# Side-chain swaps in a nanobody against a Pseudomonas transcriptional regulator

The target was a transcriptional regulator from Pseudomonas, possibly a single domain of the full protein.

Target sequence: MSMAMTSQQQVEYLIGQVNALVGQIKLAKNSKGELGRIQAAEQLGHLRGYLTSLEHGGLILQQDGGRLHAALDRYAHFLKGHA

Its site was mostly helical, with one stretch running from V11 to K26, another from Q63 to Y75, and L61 in a loop. All structures and binding outcomes here were computed, and none was measured.

Starting nanobody, numbered sequentially along the chain: QVQLQESGGGLVQAGGSLRLSCAASGGTLSRYNVAWFRQAPGKAREFAAGINAGDGDTDYEDSVKGRFTISRDNAKNTMYLQMNSLKPEDTAVYYCAANSKLPFDLLGIPSAYKYWGKGTQVTVSS

Co-folded model of the target and the binder:
Amino acid sequence: MSMAMTSQQQVEYLIGQVNALVGQIKLAKNSKGELGRIQAAEQLGHLRGYLTSLEHGGLILQQDGGRLHAALDRYAHFLKGHA
Amino acid sequence: QVQLQESGGGLVQAGGSLRLSCAASGGTLSRYNVAWFRQAPGKAREFAAGINAGDGDTDYEDSVKGRFTISRDNAKNTMYLQMNSLKPEDTAVYYCAANSKLPFDLLGIPSAYKYWGKGTQVTVSS
Repeated sequence: MSMAMTSQQQVEYLIGQVNALVGQIKLAKNSKGELGRIQAAEQLGHLRGYLTSLEHGGLILQQDGGRLHAALDRYAHFLKGHA
Repeated sequence: QVQLQESGGGLVQAGGSLRLSCAASGGTLSRYNVAWFRQAPGKAREFAAGINAGDGDTDYEDSVKGRFTISRDNAKNTMYLQMNSLKPEDTAVYYCAANSKLPFDLLGIPSAYKYWGKGTQVTVSS
């Protein structure tokens, strides 16, 4: 379908959203606002699901997927400790 | 869209040195996270070295630390990999890769890179 993303576009979307998440976490840390923290945590969960879907579809190598999960886990720890 | 071309590969004896070049066109290389990856026959592509777009911090795979040095010449829009004390296990096709700004954590992940060169063969004989 003309609106469907290609394999490459899906991976690019994930990477772009991870970069944006890092920015969201920094903003939540600086503002100390509960809403910003909640929004970053929700986006983090969304991106874990998106990554898992790409892994199941074979669009990301298992080794790379593991490294991306580890990065998201580090961001989760940082977000939890940002206060 | 940035295009990348590697050069400088070849045959070298163990203990020798090579310098790989990655010339960029169609974009300014200093705006990109750039990295060298290598792939030995029958193995997965692995990170060797990278430079972060923002502050220019570098990172290296443990097996090449102290032997390889990544650098960038902005005037020539070219990235380099200086490889010293080469070992037979360094034999691989070396690829340069680039993407727009990435978190430093992702520097070593091949799937994070959009633009790739065609590769240059490095062969280290005993």

The nanobody initially bound through CDR3 in the model. Its P103 lay against target N19 and V22, D105 formed a salt bridge with R74, and L106 touched I15, V18 and L68. Further along, binder residues G108, I109 and S111 met the target around D64 and R67. Each round changed the working design, the best nanobody up to that point.

## Round 1: N52L/P110F

Compared with the starting design, N52L/P110F showed a predicted gain in affinity. Binder P110 had only grazed target D64 and R67, whereas F110 packed against L61 and made a backbone hydrogen bond to D64. Position 52, in CDR2, had no steady contact either way. The new contacts at 110 were the likelier cause, though neither swap was tested alone. Both were kept.

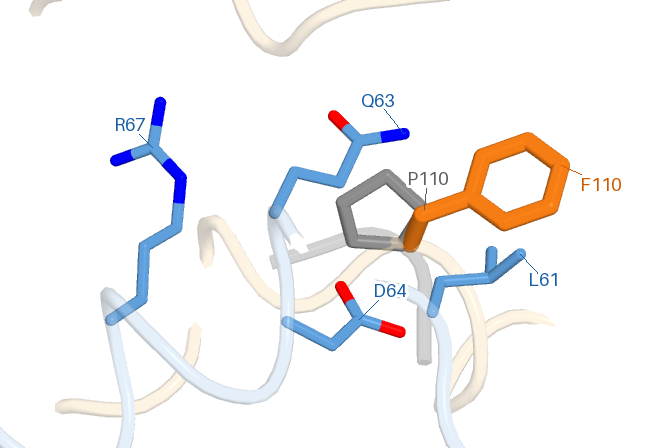
P110F beside target L61, Q63, D64 and R67, with the old side chain gray, the new one orange and target residues blue. Dashes in these pictures mark polar contacts in a single prediction; a bond that most other predictions lack is treated as absent in the text.

## Round 2: L106H

The complex with L106H was predicted to be looser than with the working design. Leucine had rested on target I15 and V18. Histidine kept V18 and hydrogen-bonded to Y75, while binder I109 picked up I15. A polar ring probably suited this hydrophobic surface less well, even with a hydrogen bond. Leucine stayed.

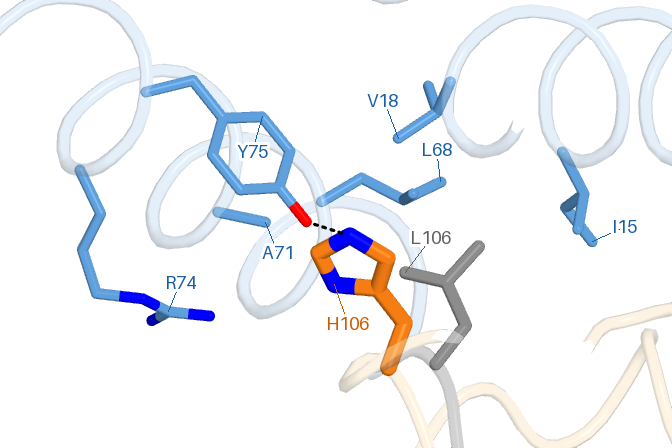
L106H with target I15, V18, L68, A71, R74 and Y75.

## Round 3: F104Y/G108E

The F104Y/G108E variant was predicted to bind far more weakly than the working design. Binder F104 had made no steady contact, and G108 had hydrogen-bonded through its backbone to target R67. The variant could not be placed with confidence, so contacts offered no explanation. Both swaps were dropped.

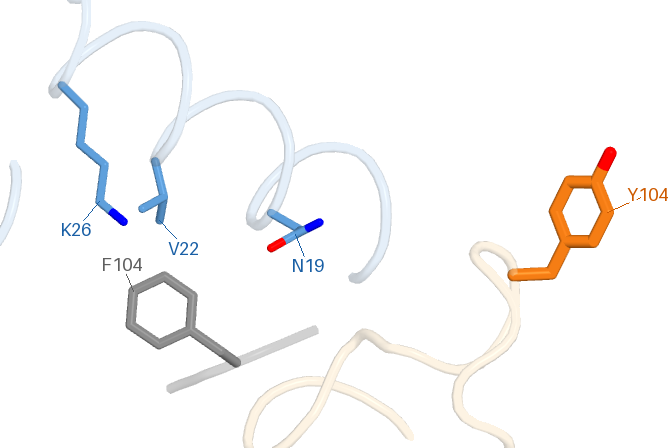
F104Y near target N19, V22 and K26, with the variant laid onto the earlier design's pose.

## Round 4: I109S

The modelled interaction suffered with I109S. Isoleucine had packed against target D64, R67 and L68, while serine only brushed the first two. This suggested that the position needed enough nonpolar bulk to reach L68 and cover the carbon portions of the charged side chains. The swap was discarded.

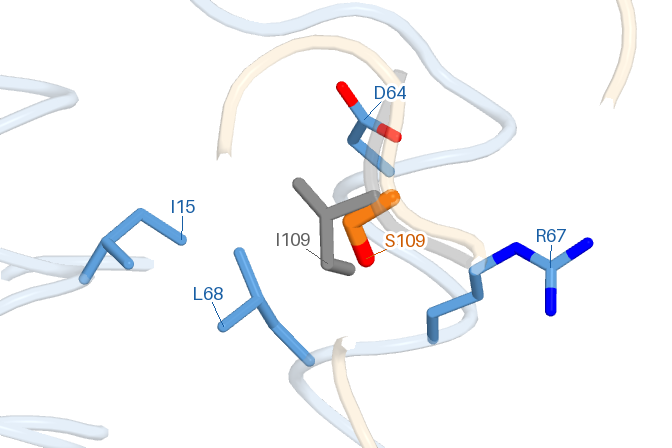
I109S with target I15, D64, R67 and L68.

## Round 5: P103S/I109D

With P103S/I109D applied, predicted binding fell sharply. Binder P103 had touched target N19, and I109 had covered D64, R67 and L68, but no reliable pose emerged for the variant. An aspartate next to D64 and L68 could have brought both charge repulsion and a cost for shedding water, although P103S may have contributed. Neither was kept.

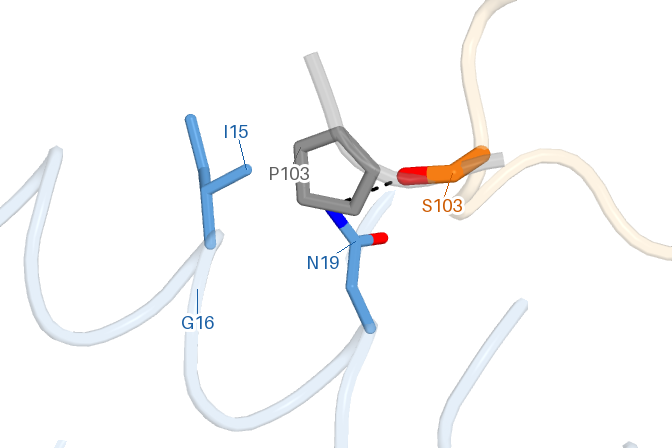
P103S with target I15, G16 and N19.

## Round 6: D105E

Relative to the working design, D105E showed a gain in computed affinity. By this stage, binder D105 made only a glancing contact with target Y75. Glutamate packed against A71, R74 and Y75 and hydrogen-bonded to Y75. Its extra methylene apparently gave the same charge the reach to engage this helix. E105 was carried forward.

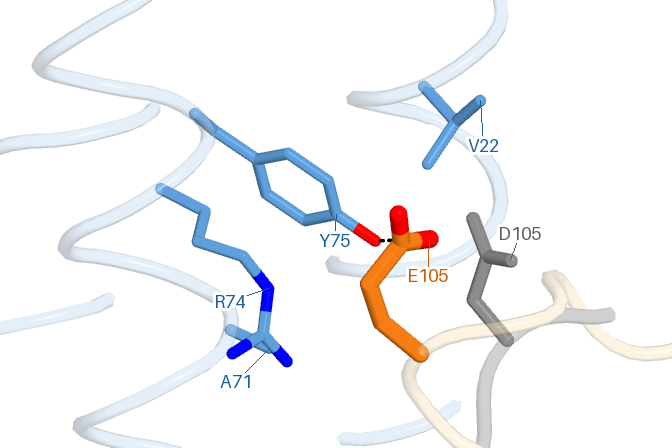
D105E with target V22, A71, R74 and Y75.

## Round 7: P103N/I109V

The complex bearing P103N/I109V was likely tighter than that of the working design. Proline had simply packed on target N19 and V22. Asparagine kept V22 and hydrogen-bonded to N19 through both side chain and backbone, drawing on donors that proline lacks. Valine at 109 gave up I15 but still covered D64, R67 and L68.

The surrounding contacts shifted too. Binder K101 gained a backbone hydrogen bond to target N19, E105 traded Y75 for V22, and L106 traded V18 for N19. The bonding around N19 plausibly drove the gain, but the swaps were not separated. Both entered the working design.

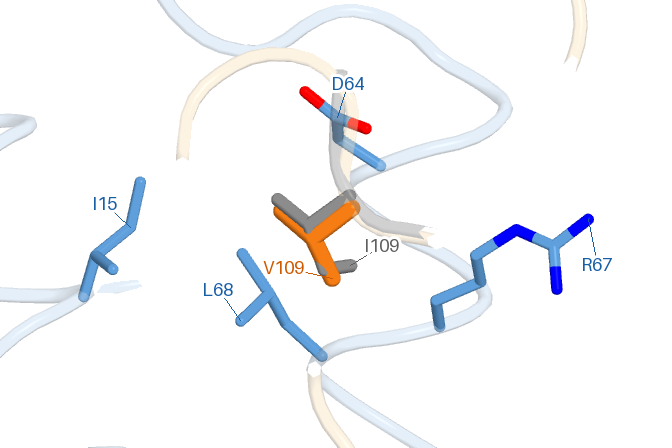
I109V with target I15, D64, R67 and L68.

## Round 8: L106Y/G108Y

Set against the working design, L106Y/G108Y was predicted to bind much more weakly. Binder L106 had lain against target N19, and the G108 backbone had bonded to R67. Two large rings so close together may have crowded the loop, but without a trustworthy pose this remained a guess. The pair was dropped.

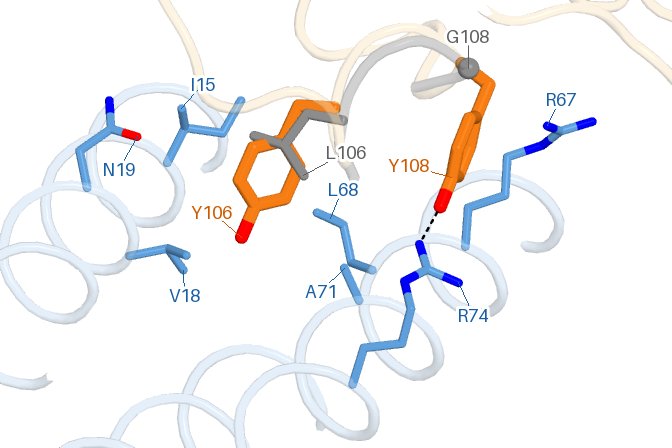
L106Y/G108Y with target I15, V18, N19, R67, L68, A71 and R74.

## Round 9: E105A/A112V

The predicted interaction suffered heavily with E105A/A112V. Glutamate had packed on target V22 and formed a salt bridge with R74, whereas alanine scarcely reached V22 and A71. Valine at 112 made fuller contact with target I15, but binder K101 lost its bond to N19. Removing the salt bridge was a plausible cause, though A112V could have shared the blame. Neither was retained.

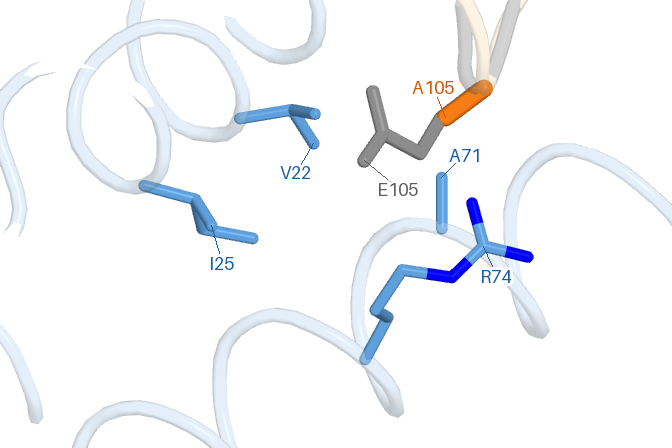
E105A with target V22, I25, A71 and R74.

## Round 10: A53G/S111G

When A53G/S111G was applied, computed binding stayed about flat. Position 53, in CDR2, had no steady target contact before or after. Glycine at 111 lost serine's side-chain hydrogen bond to target D64 but kept the backbone one, suggesting that the hydroxyl added little. The working design stood.

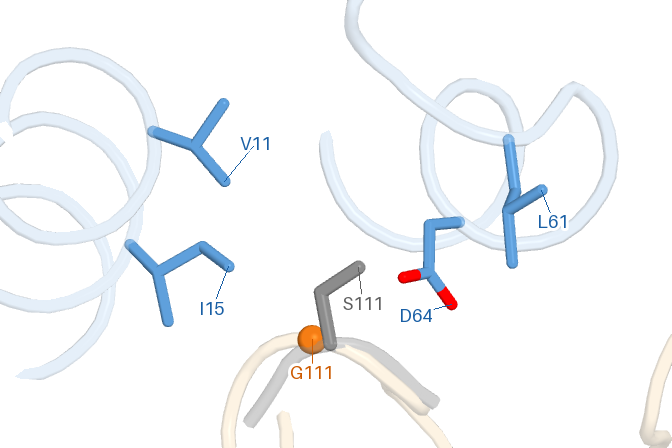
S111G with target V11, I15, L61 and D64.

## Round 11: E105Y/L106I

In comparison with the working design, E105Y/L106I showed a predicted loss of affinity. Tyrosine gave up the salt bridge to target R74 and lay along V22, G23 and K26, while isoleucine packed on N19 and V22. Both bonded to N19 through their backbones, but binder K101 and N103 lost hydrogen bonds to it. The new contacts seemingly did not repay those losses, and the pair was set aside.

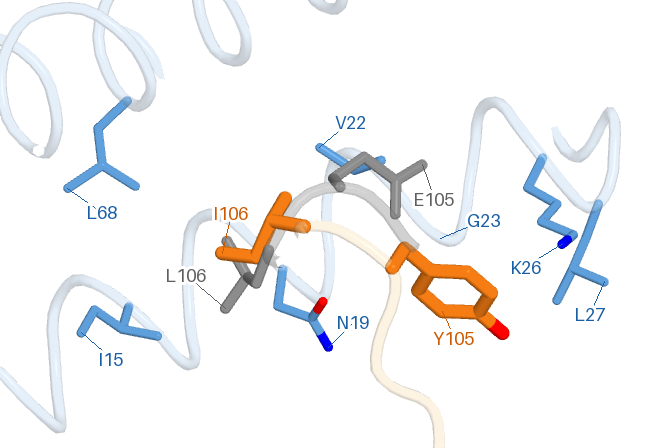
E105Y/L106I with target I15, N19, V22, G23, K26, L27 and L68, with the old binder laid onto the new pose.

## Round 12: D57T/L106Y

The complex with D57T/L106Y was likely far looser than that of the working design. Position 57, in CDR2, made no steady contact in either form. Tyrosine at 106 left target N19 and spread across I15, V18, L68 and A71, while binder N103 lost its V22 contact and part of its bonding to N19. The ring may have won its packing by displacing the neighboring loop. Both swaps were rejected.

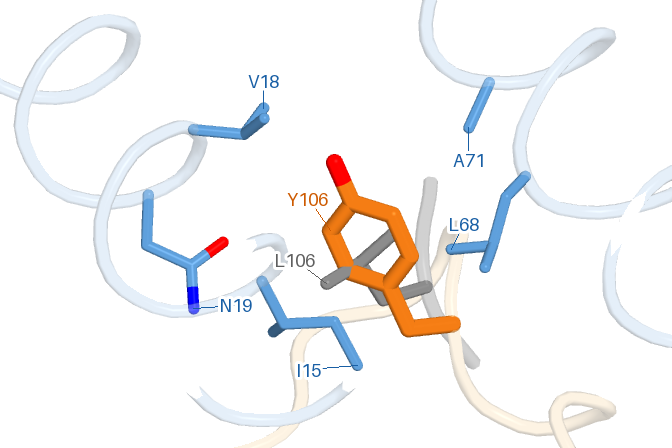
L106Y with target I15, V18, N19, L68 and A71.

## Round 13: L102E/A112V

The L102E/A112V variant was expected to bind far more weakly than the working design. Binder L102 had grazed target N19, glutamate made no steady contact, and V112 again packed on I15. Binder K101 and N103 lost backbone bonds to N19, and N103 left V22. As in round 9, valine at 112 coincided with a disturbance at N19, hinting that its bulk shifted the loop, though it was never tested alone. The working design was unchanged.

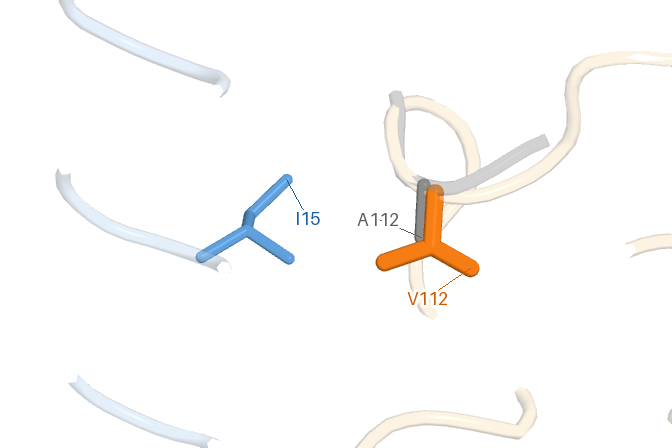
A112V with target I15.

## Round 14: D57S

The modelled interaction was essentially unaffected by D57S. Neither aspartate nor serine held a steady target contact. This tolerance made L106Y the likelier source of the loss in round 12, although threonine had been used there. D57 stayed.

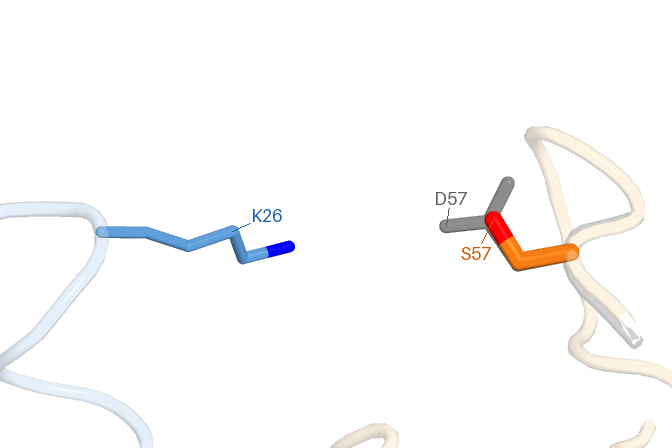
D57S with target K26.

## Round 15: G108R/F110S

With G108R/F110S in place, predicted binding stayed roughly level. Arginine replaced glycine's backbone bond to target R67 with packing, bringing like charges close together. Serine at 110 lost L61 but kept the backbone bond to D64 and added a side-chain one. Elsewhere, binder L102 and A112 gained contacts, while framework R45 and CDR3 K101 lost hydrogen bonds. Gains and losses may have cancelled, and neither swap was adopted.

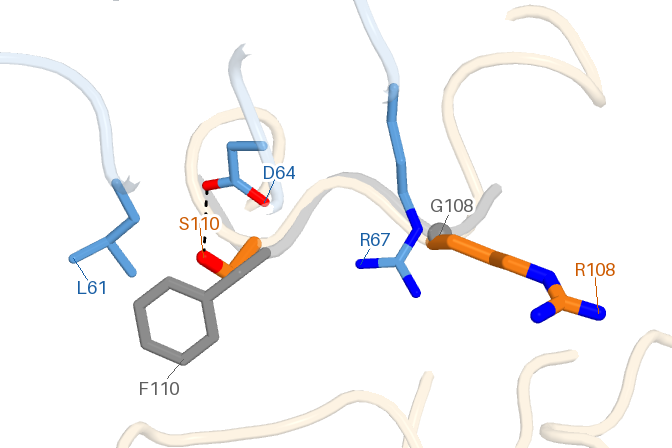
G108R/F110S with target L61, D64 and R67.

## Round 16: K101G/F110V

Against the working design, K101G/F110V showed a predicted gain in affinity. Glycine preserved lysine's backbone hydrogen bond to target N19, and valine preserved phenylalanine's packing on L61 and backbone bond to D64. The contacts therefore did not explain the gain, though they suggested that neither large side chain was needed. Both swaps were kept.

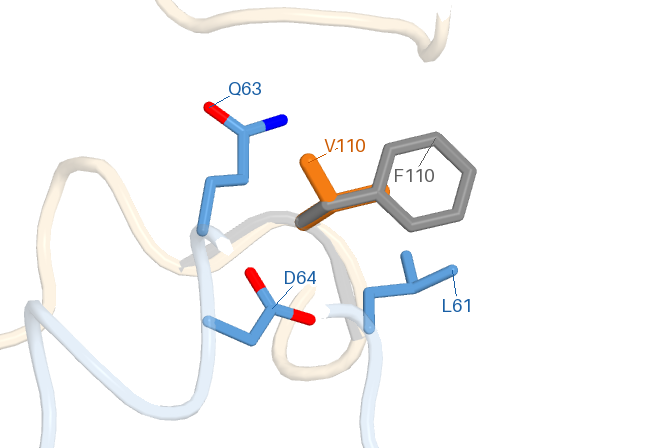
F110V with target L61, Q63 and D64.

## Round 17: L102V/L106S

The complex carrying L102V/L106S was predicted to be much looser than that of the working design. Binder L106 had packed on target N19 and L68, while serine only skimmed I15. Valine at 102 lost leucine's light touch on N19. Binder N103 also lost a bond to the N19 backbone, and V109 left R67. Shrinking the side chain at 106 probably removed support from the middle of the interface, though L102V may have added to the loss. Both were dropped.

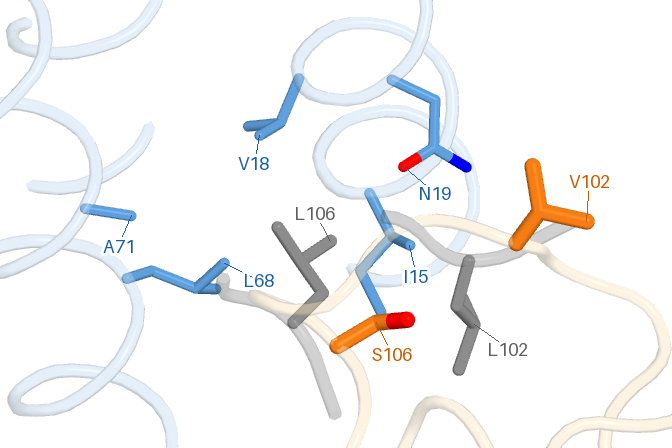
L102V/L106S with target I15, V18, N19, L68 and A71.

## The final design

The best design overall came from round 16 and carried N52L/K101G/P103N/D105E/I109V/P110V. It was predicted to bind far better than the start, with a confidently modelled interface.

Final sequence: QVQLQESGGGLVQAGGSLRLSCAASGGTLSRYNVAWFRQAPGKAREFAAGILAGDGDTDYEDSVKGRFTISRDNAKNTMYLQMNSLKPEDTAVYYCAANSGLNFELLGVVSAYKYWGKGTQVTVSS

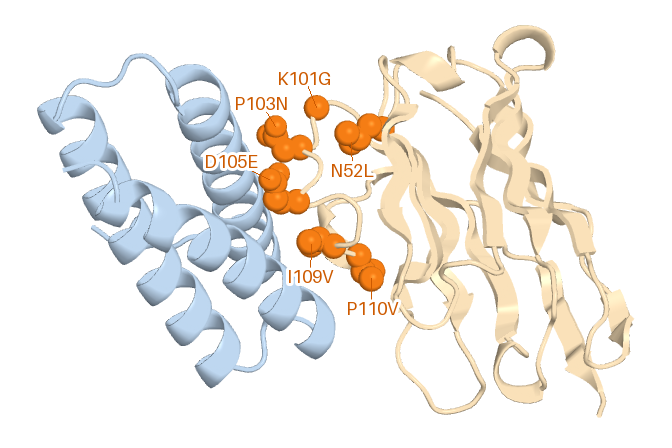
The whole final complex, with the target pale blue, the binder pale orange and side chains that differ from the start as orange spheres.

## What this target wants from a binder

The predictions favored a CDR3 with polar anchors around a compact hydrophobic center. At one end, binder N103 and the backbone of 101 hydrogen-bonded to target N19. Glutamate was preferred at 105, where it finally formed salt bridges with target K26 and R74 and a hydrogen bond to Y75.

In the center, leucine remained the choice at 106, against target N19 and L68, and a branched nonpolar residue at 109 covered D64, R67 and L68. Target R67 also met the binder's G108 backbone and framework F47. At the other end, the backbones of 110 and 111 held target D64 with more freedom of side chain, and valine sufficed to reach L61.

The models argued against polar or aromatic replacements at 106, small polar or acidic residues at 109, and removing the acid at 105. Valine at 112 was also suspect, although much of this evidence came from paired swaps. Added packing tended not to improve predicted binding when the hydrogen bonds to target N19 were disturbed.